The target was a gamma-glutamylcyclotransferase family protein from Myxococcota, possibly one domain of it, with this sequence: MVLFVYGTLMRGERAHELLGRARCLGLARTAPLFELADLGAYPALVRGGSTAVVGELYEPDWETLASLDIYEGCPDLFRRESIELDGGGRCEAYLMPAGQAMRLPRIASGDWRSRGG

The binder was a nanobody, which started as: EVQLVESGGGLVQPGGSLRLSCAASGRTSSIQVMGWYRQAPGKGRELVAGILVGTGETGYADSVKGRFTISRDNAKNTLYLQMNSLRPEDTAVYYCAFGLSPKALEFEKLYKYWGQGTLVTVSS

A model of the two together, with the target as the first chain:
């Protein structure tokens, strides 16, 4: 399966090693159907809006995916759902329900690494 | 599974101190966050203090910063809350809670295991 990551799991970010031996398939962006919310220590992908969120694609095995689900606080904090990528195609990503993210600031660029504004 | 038992609550005068303990039993190797919550009469449950197992990083509610200290003893599977300079508004049932994700520090729903609570009453 293919997983899109956009925050603390990306290369060089603090939780990247949780991906274990998952193959990196490269850089990607979501379709412009989302928003990126800022929780301070980590971001959240939220459905709705018009942002194409920047991230990376990986192929984790089932054991790695089970560990990632725990790390992401599924299902209460994040839920792993199917999303559309820019240019077509689908993969899975960890999303926060829009109601839960309603009060959070947005990262307008869609890029966690560029959140300085 | 994990079972949590709080102790150390009681009646104390304003300005006094109490030390709460939370004894954990069962399989604790997967625990990544530990915290203390409290619930005052007529109010919702709120975070008091939390600690991340991996890093030792702590967080405190603004209302208790400088007065309360969270700590742990890994050898005894025990979490502590030292409460100093107690005020009447600290009166509440205090719960310890353990979670499986470091993202849980601020998110009550992510704390999987809860104790039954210990009552702290601050009154003259």

The site on the target combined the helical residues Ile70, Tyr71, Glu72 and Gln100 with loop residues including Tyr42, Gly73, Asp76, Leu77 and Phe78. Numbering ran sequentially along each chain and followed no antibody scheme. All structures were computer models, and effects on binding were predicted from them rather than measured.

The starting nanobody met this site through its CDR3 loop. Its Ser101 and Pro102 lay against target Tyr71, its Lys103 formed a salt bridge with target Glu72, and its Phe107, Lys109 and Leu110 covered the target loop around Leu77. Each trial mutated the incumbent, the best design so far, and was compared with it.

Trial 1 made the mutation S101I, and the modelled interaction became far weaker. Serine had rested against target Tyr71 and hydrogen-bonded to its backbone. Isoleucine added bulk and removed the hydroxyl, either of which could explain why no reliable binding pose emerged. The starting design remained the incumbent.

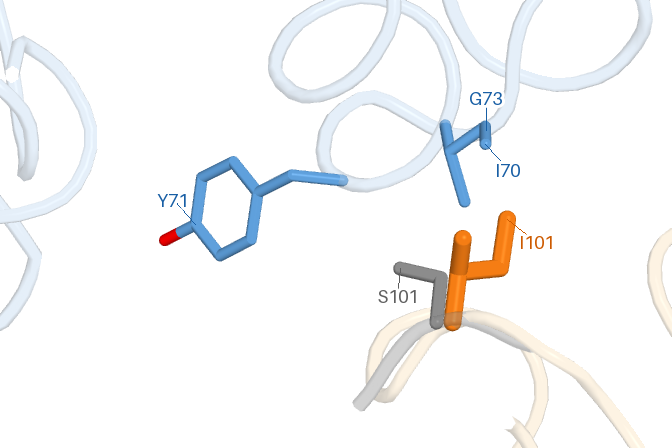
S101I is overlaid on the earlier pose, with the old side chain gray, the new one orange, and target Ile70, Tyr71 and Gly73 blue. Only one of the repeated predictions is pictured each time, with dashes for its possible hydrogen bonds; the text counts only contacts that most of the models share.

Trial 2 introduced E106R in CDR3, which was expected to help and was carried forward. Neither glutamate nor arginine held a steady contact with the target, although binder Leu100 now packed against target Ile70. Reversing the charge may have suited a site containing the acidic Glu72 and Asp76, but no direct contact showed this.

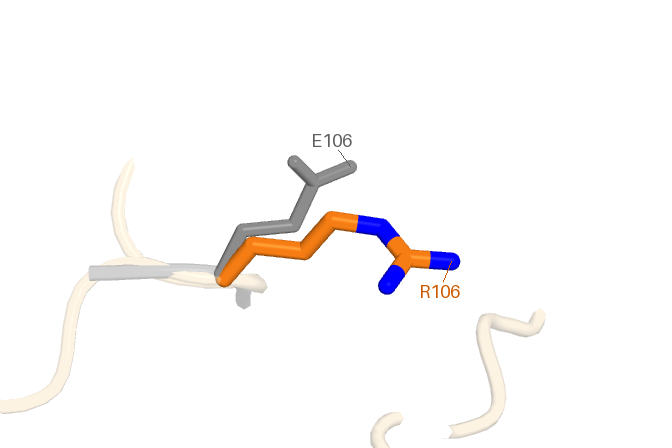
E106R is shown with no target residue near enough to be drawn.

Trial 3 combined P102V and F107L, a pair expected to hurt badly and therefore dropped. Binder Pro102 had touched target Tyr71, and binder Phe107 had lain against target Asp76 and Leu77. The variant could not be placed with confidence. Losing the proline's rigidity, the broad aromatic surface, or both might have been responsible.

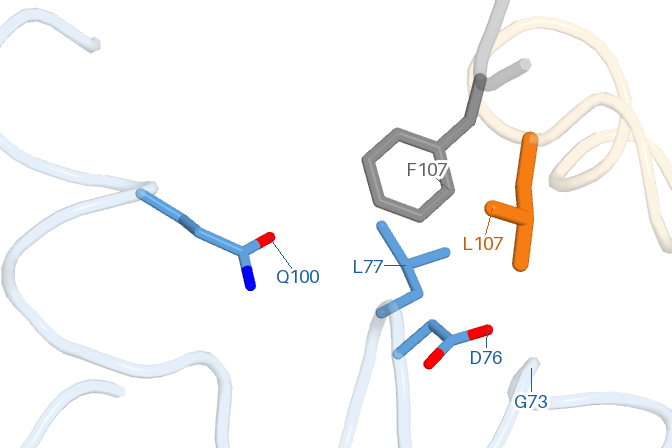
F107L is shown with target Gly73, Asp76, Leu77 and Gln100.

In trial 4, S101W, K103V and F107Y together greatly weakened the modelled interaction, and the incumbent stood. Binder Lys103 had reached target Tyr42, Tyr71 and Leu77 while pairing with Glu72, a role for which valine lacked both length and charge. The other two mutations enlarged contacting side chains, however, and the uncertain pose left the blame unassigned.

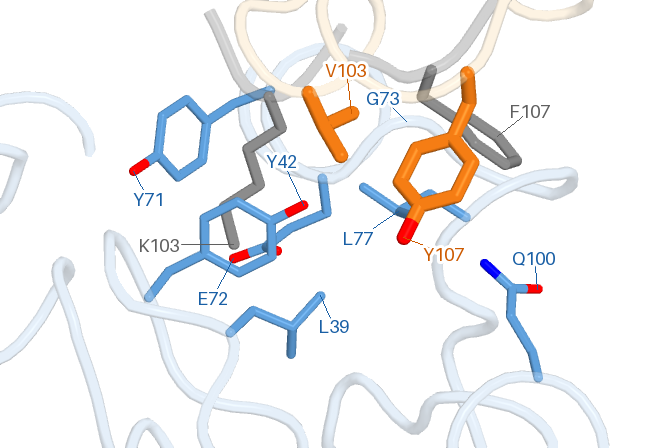
K103V and F107Y are overlaid on the earlier pose near target Tyr42, Tyr71, Glu72 and Leu77.

Trial 5 paired S101T with L110G, and the modelled interaction grew stronger, so both were kept. Threonine retained a hydroxyl and the bond to the backbone of target Tyr71, while glycine gave up nearly all of leucine's packing against target Gly73 and Leu77. Binder Lys103 left target Leu77 but gained a backbone hydrogen bond to Tyr42, binder Phe107 met target Leu39 and Tyr42, and binder Leu100 eased away from target Ile70. The loop may have settled into a better fit, though neither mutation could be credited alone.

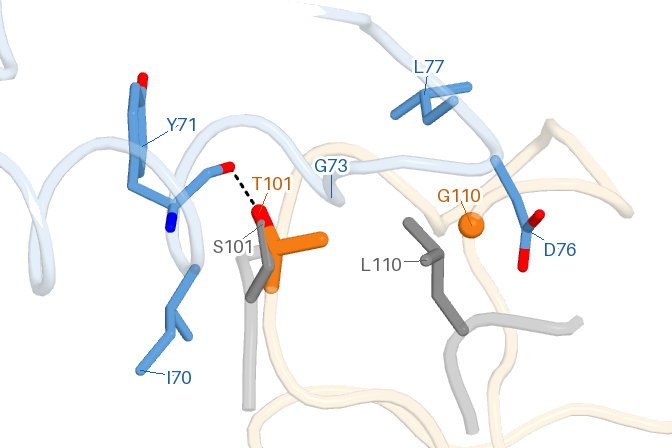
S101T and L110G are shown with target Tyr71, Gly73 and Leu77.

Trial 6 tested L100Y, which left the modelled interaction essentially unchanged and was not retained. Both side chains only grazed target Ile70, suggesting a peripheral position. A salt bridge appeared between binder Lys112 and target Asp76 without evident net benefit.

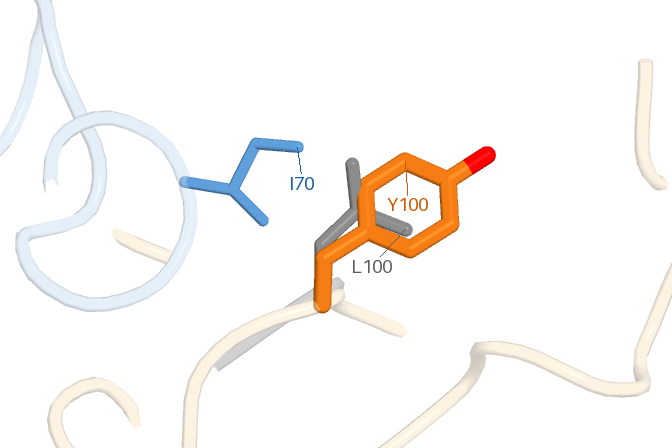
L100Y is shown beside target Ile70.

Trial 7 brought in F107Y and G110K, which were expected to hurt severely. Binder Phe107 had packed against target Leu39 and Tyr42, and binder Gly110 had just brushed target Leu77. An added hydroxyl or a long, charged side chain may have fitted poorly near these nonpolar surfaces, but no dependable pose was found. Both mutations were discarded.

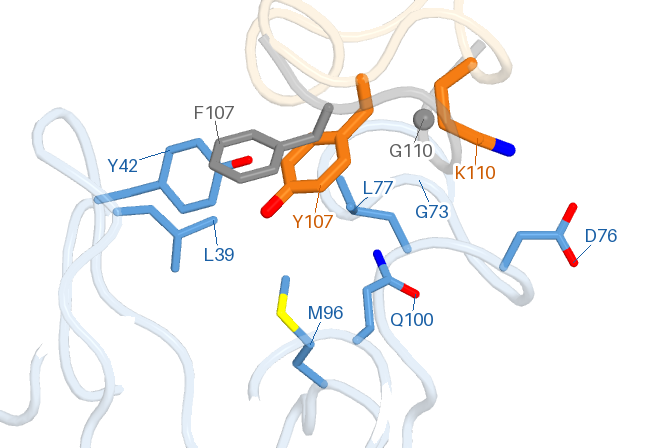
F107Y and G110K are shown with target Leu39, Tyr42, Asp76 and Leu77.

With T101I and K109F in trial 8, the modelled interaction became much weaker, and the incumbent stayed. The pair removed the hydroxyl bonded to target Tyr71 and a lysine that had touched target Asp76, Leu77 and Gln100. Losing either the hydrogen bond or the positive charge beside Asp76 could have left the variant without a clear pose.

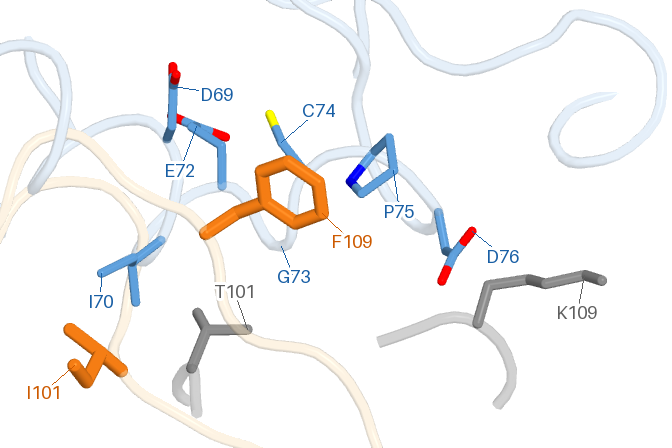
T101I and K109F are overlaid on the earlier pose near target Ile70, Gly73 and Asp76.

Trial 9 made the single mutation P102L, which was expected to hurt greatly and was rejected. Leucine packed against target Tyr71, which the incumbent's proline scarcely reached, while binder Phe107 shifted from target Tyr42 to Met96 and Gln100. These contacts did not explain the loss. Proline may have mattered more for restraining the loop than for touching the target.

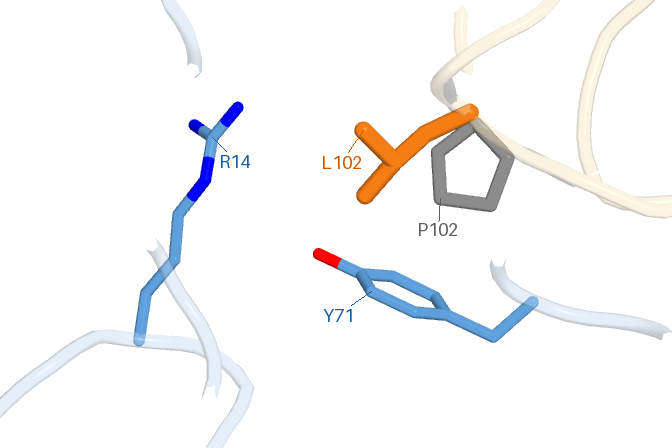
P102L is shown with target Arg14 and Tyr71.

Trial 10 joined I31V and V33L in CDR1 with the reversion T101S, strengthening the modelled interaction and giving a new incumbent. Neither CDR1 position made steady target contact before or after, and serine preserved the bond to target Tyr71. Binder Lys103 gained target Phe78, and binder Phe107 moved from target Leu39 and Tyr42 toward Asp76 and Gln100, while binder Lys109 lost touch with that glutamine. An indirect effect of CDR1 on CDR3 was plausible, but the three contributions could not be separated.

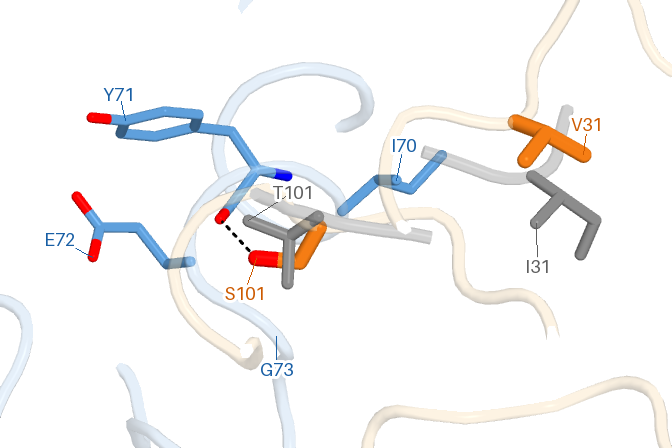
T101S and I31V are shown with target Ile70, Tyr71, Glu72 and Gly73.

In trial 11, S101L and K109E made the modelled interaction far weaker, and neither was kept. Leucine could not supply serine's hydrogen bond to target Tyr71, and glutamate put a negative charge where lysine had touched target Asp76. Repulsion may have compounded the lost bond, although the pose was too uncertain to tell.

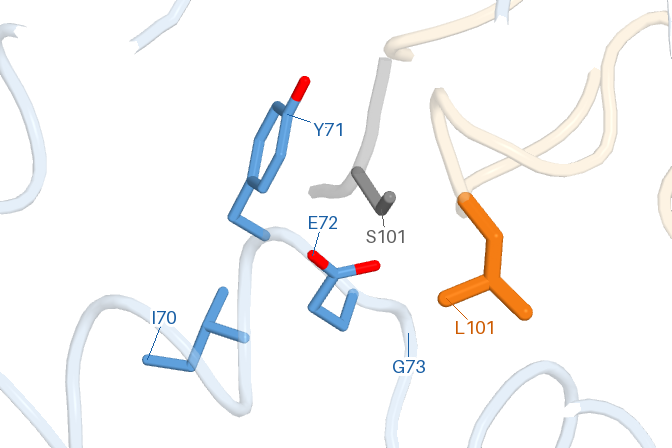
S101L is shown with target Ile70, Tyr71, Glu72 and Gly73.

Trial 12 tried S101P, which was expected to hurt sharply and was set aside. Proline removed the hydroxyl that had bonded to target Tyr71, and no convincing pose remained. Since even this compact residue was poorly tolerated, bulk alone seemed an insufficient explanation at position 101, though proline could also have distorted the loop.

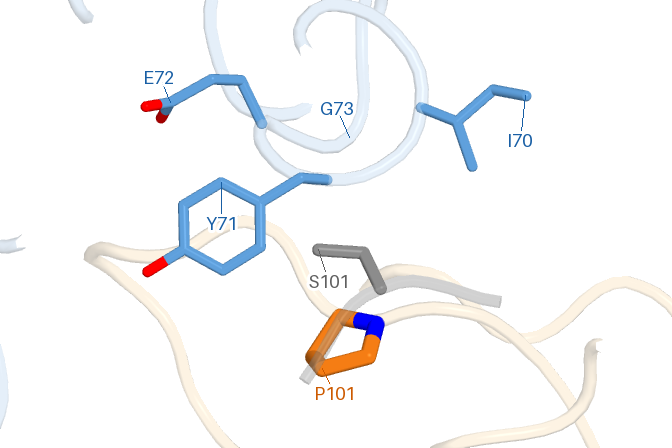
S101P is overlaid on the earlier pose near target Ile70, Tyr71, Glu72 and Gly73.

Trial 13 combined F107Y and G110L, and a much weaker modelled interaction left the incumbent in place. Tyrosine lost phenylalanine's contact with target Gln100 but hydrogen-bonded to the backbone of Asp76. Leucine again packed against target Gly73 and Leu77, and binder Lys103 and Ala104 also reached the latter. The contacts offered no clear explanation, a reminder that adding them need not improve a design.

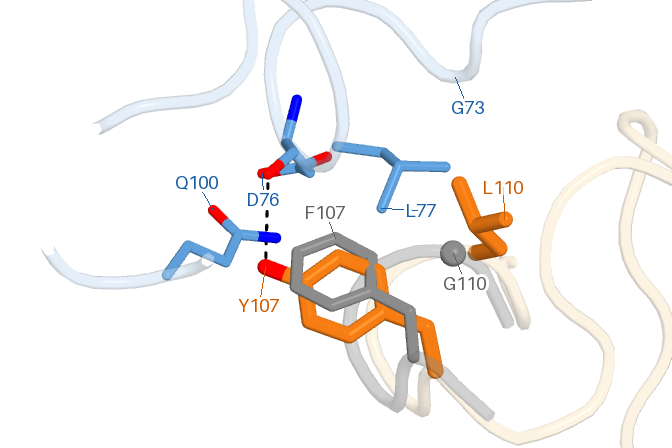
F107Y and G110L are shown with target Gly73, Asp76, Leu77 and Gln100.

Trial 14 paired S101I with K103Y, which together were expected to hurt heavily, so the incumbent remained. Binder Lys103 had nestled among target Tyr42, Tyr71 and Phe78, and tyrosine could not reproduce its salt bridge to Glu72. No trustworthy pose was obtained, but S101I had been damaging by itself, so the cost of K103Y stayed unknown.

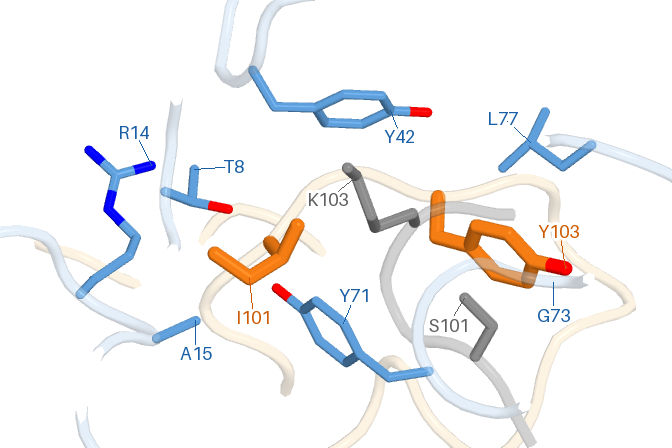
S101I and K103Y are shown with target Tyr42, Tyr71, Gly73 and Leu77.

Trial 15 made F107Y alone, and the modelled interaction became far weaker. Phenylalanine had packed against target Asp76, Leu77 and Gln100, whereas the tyrosine variant found no reliable placement. One added hydroxyl was thus enough to hurt, perhaps through crowding or the cost of burying a polar group, and it may have contributed in trials 4, 7 and 13. The mutation was not kept.

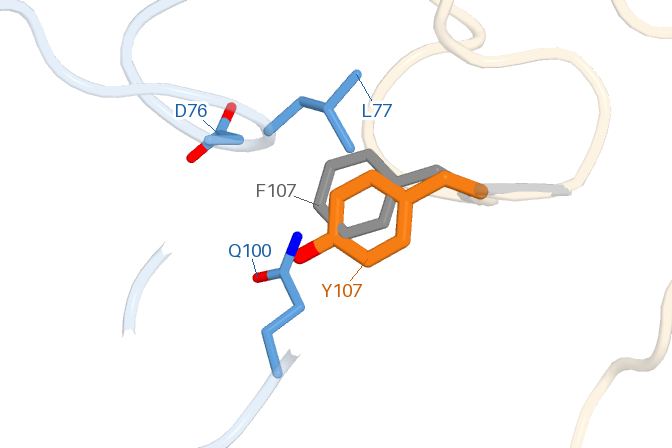
F107Y is overlaid on the earlier pose near target Asp76, Leu77 and Gln100.

The best design overall came from trial 10 and carried I31V, V33L, E106R and L110G. Its interface was confidently modelled, and its predicted interaction was far stronger than at the start. Its sequence was: EVQLVESGGGLVQPGGSLRLSCAASGRTSSVQLMGWYRQAPGKGRELVAGILVGTGETGYADSVKGRFTISRDNAKNTLYLQMNSLRPEDTAVYYCAFGLSPKALRFEKGYKYWGQGTLVTVSS

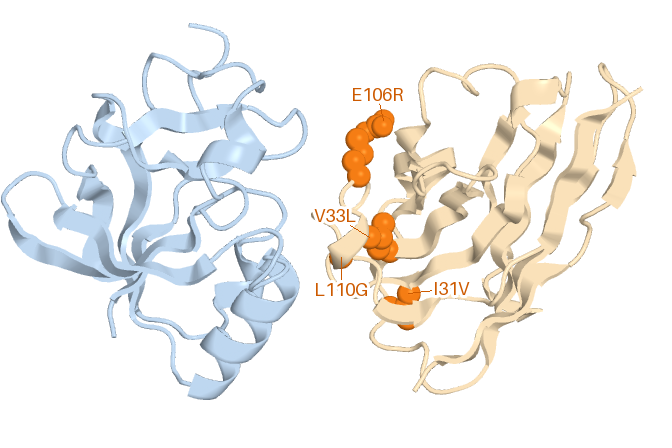
The final complex is shown with the target pale blue, the binder pale orange and side chains that differ from the start as orange spheres.

The predictions favored an interface carried by CDR3. Binder position 101 suited a small hydroxyl side chain, serine or threonine, bonded to the backbone of target Tyr71, followed by proline at 102. Lysine at 103 combined packing among the target's aromatic rings with a salt bridge to Glu72, although it was never replaced alone. Position 107 favored phenylalanine against target Asp76, Leu77 and Gln100, while binder Lys109 and Lys112 supplied positive charge beside that aspartate. Arginine was preferred to glutamate at 106, and glycine at 110 belonged to a favorable pair. The mutations most clearly to avoid were isoleucine or proline at 101, leucine at 102 and tyrosine at 107, each of which was expected to hurt greatly on its own.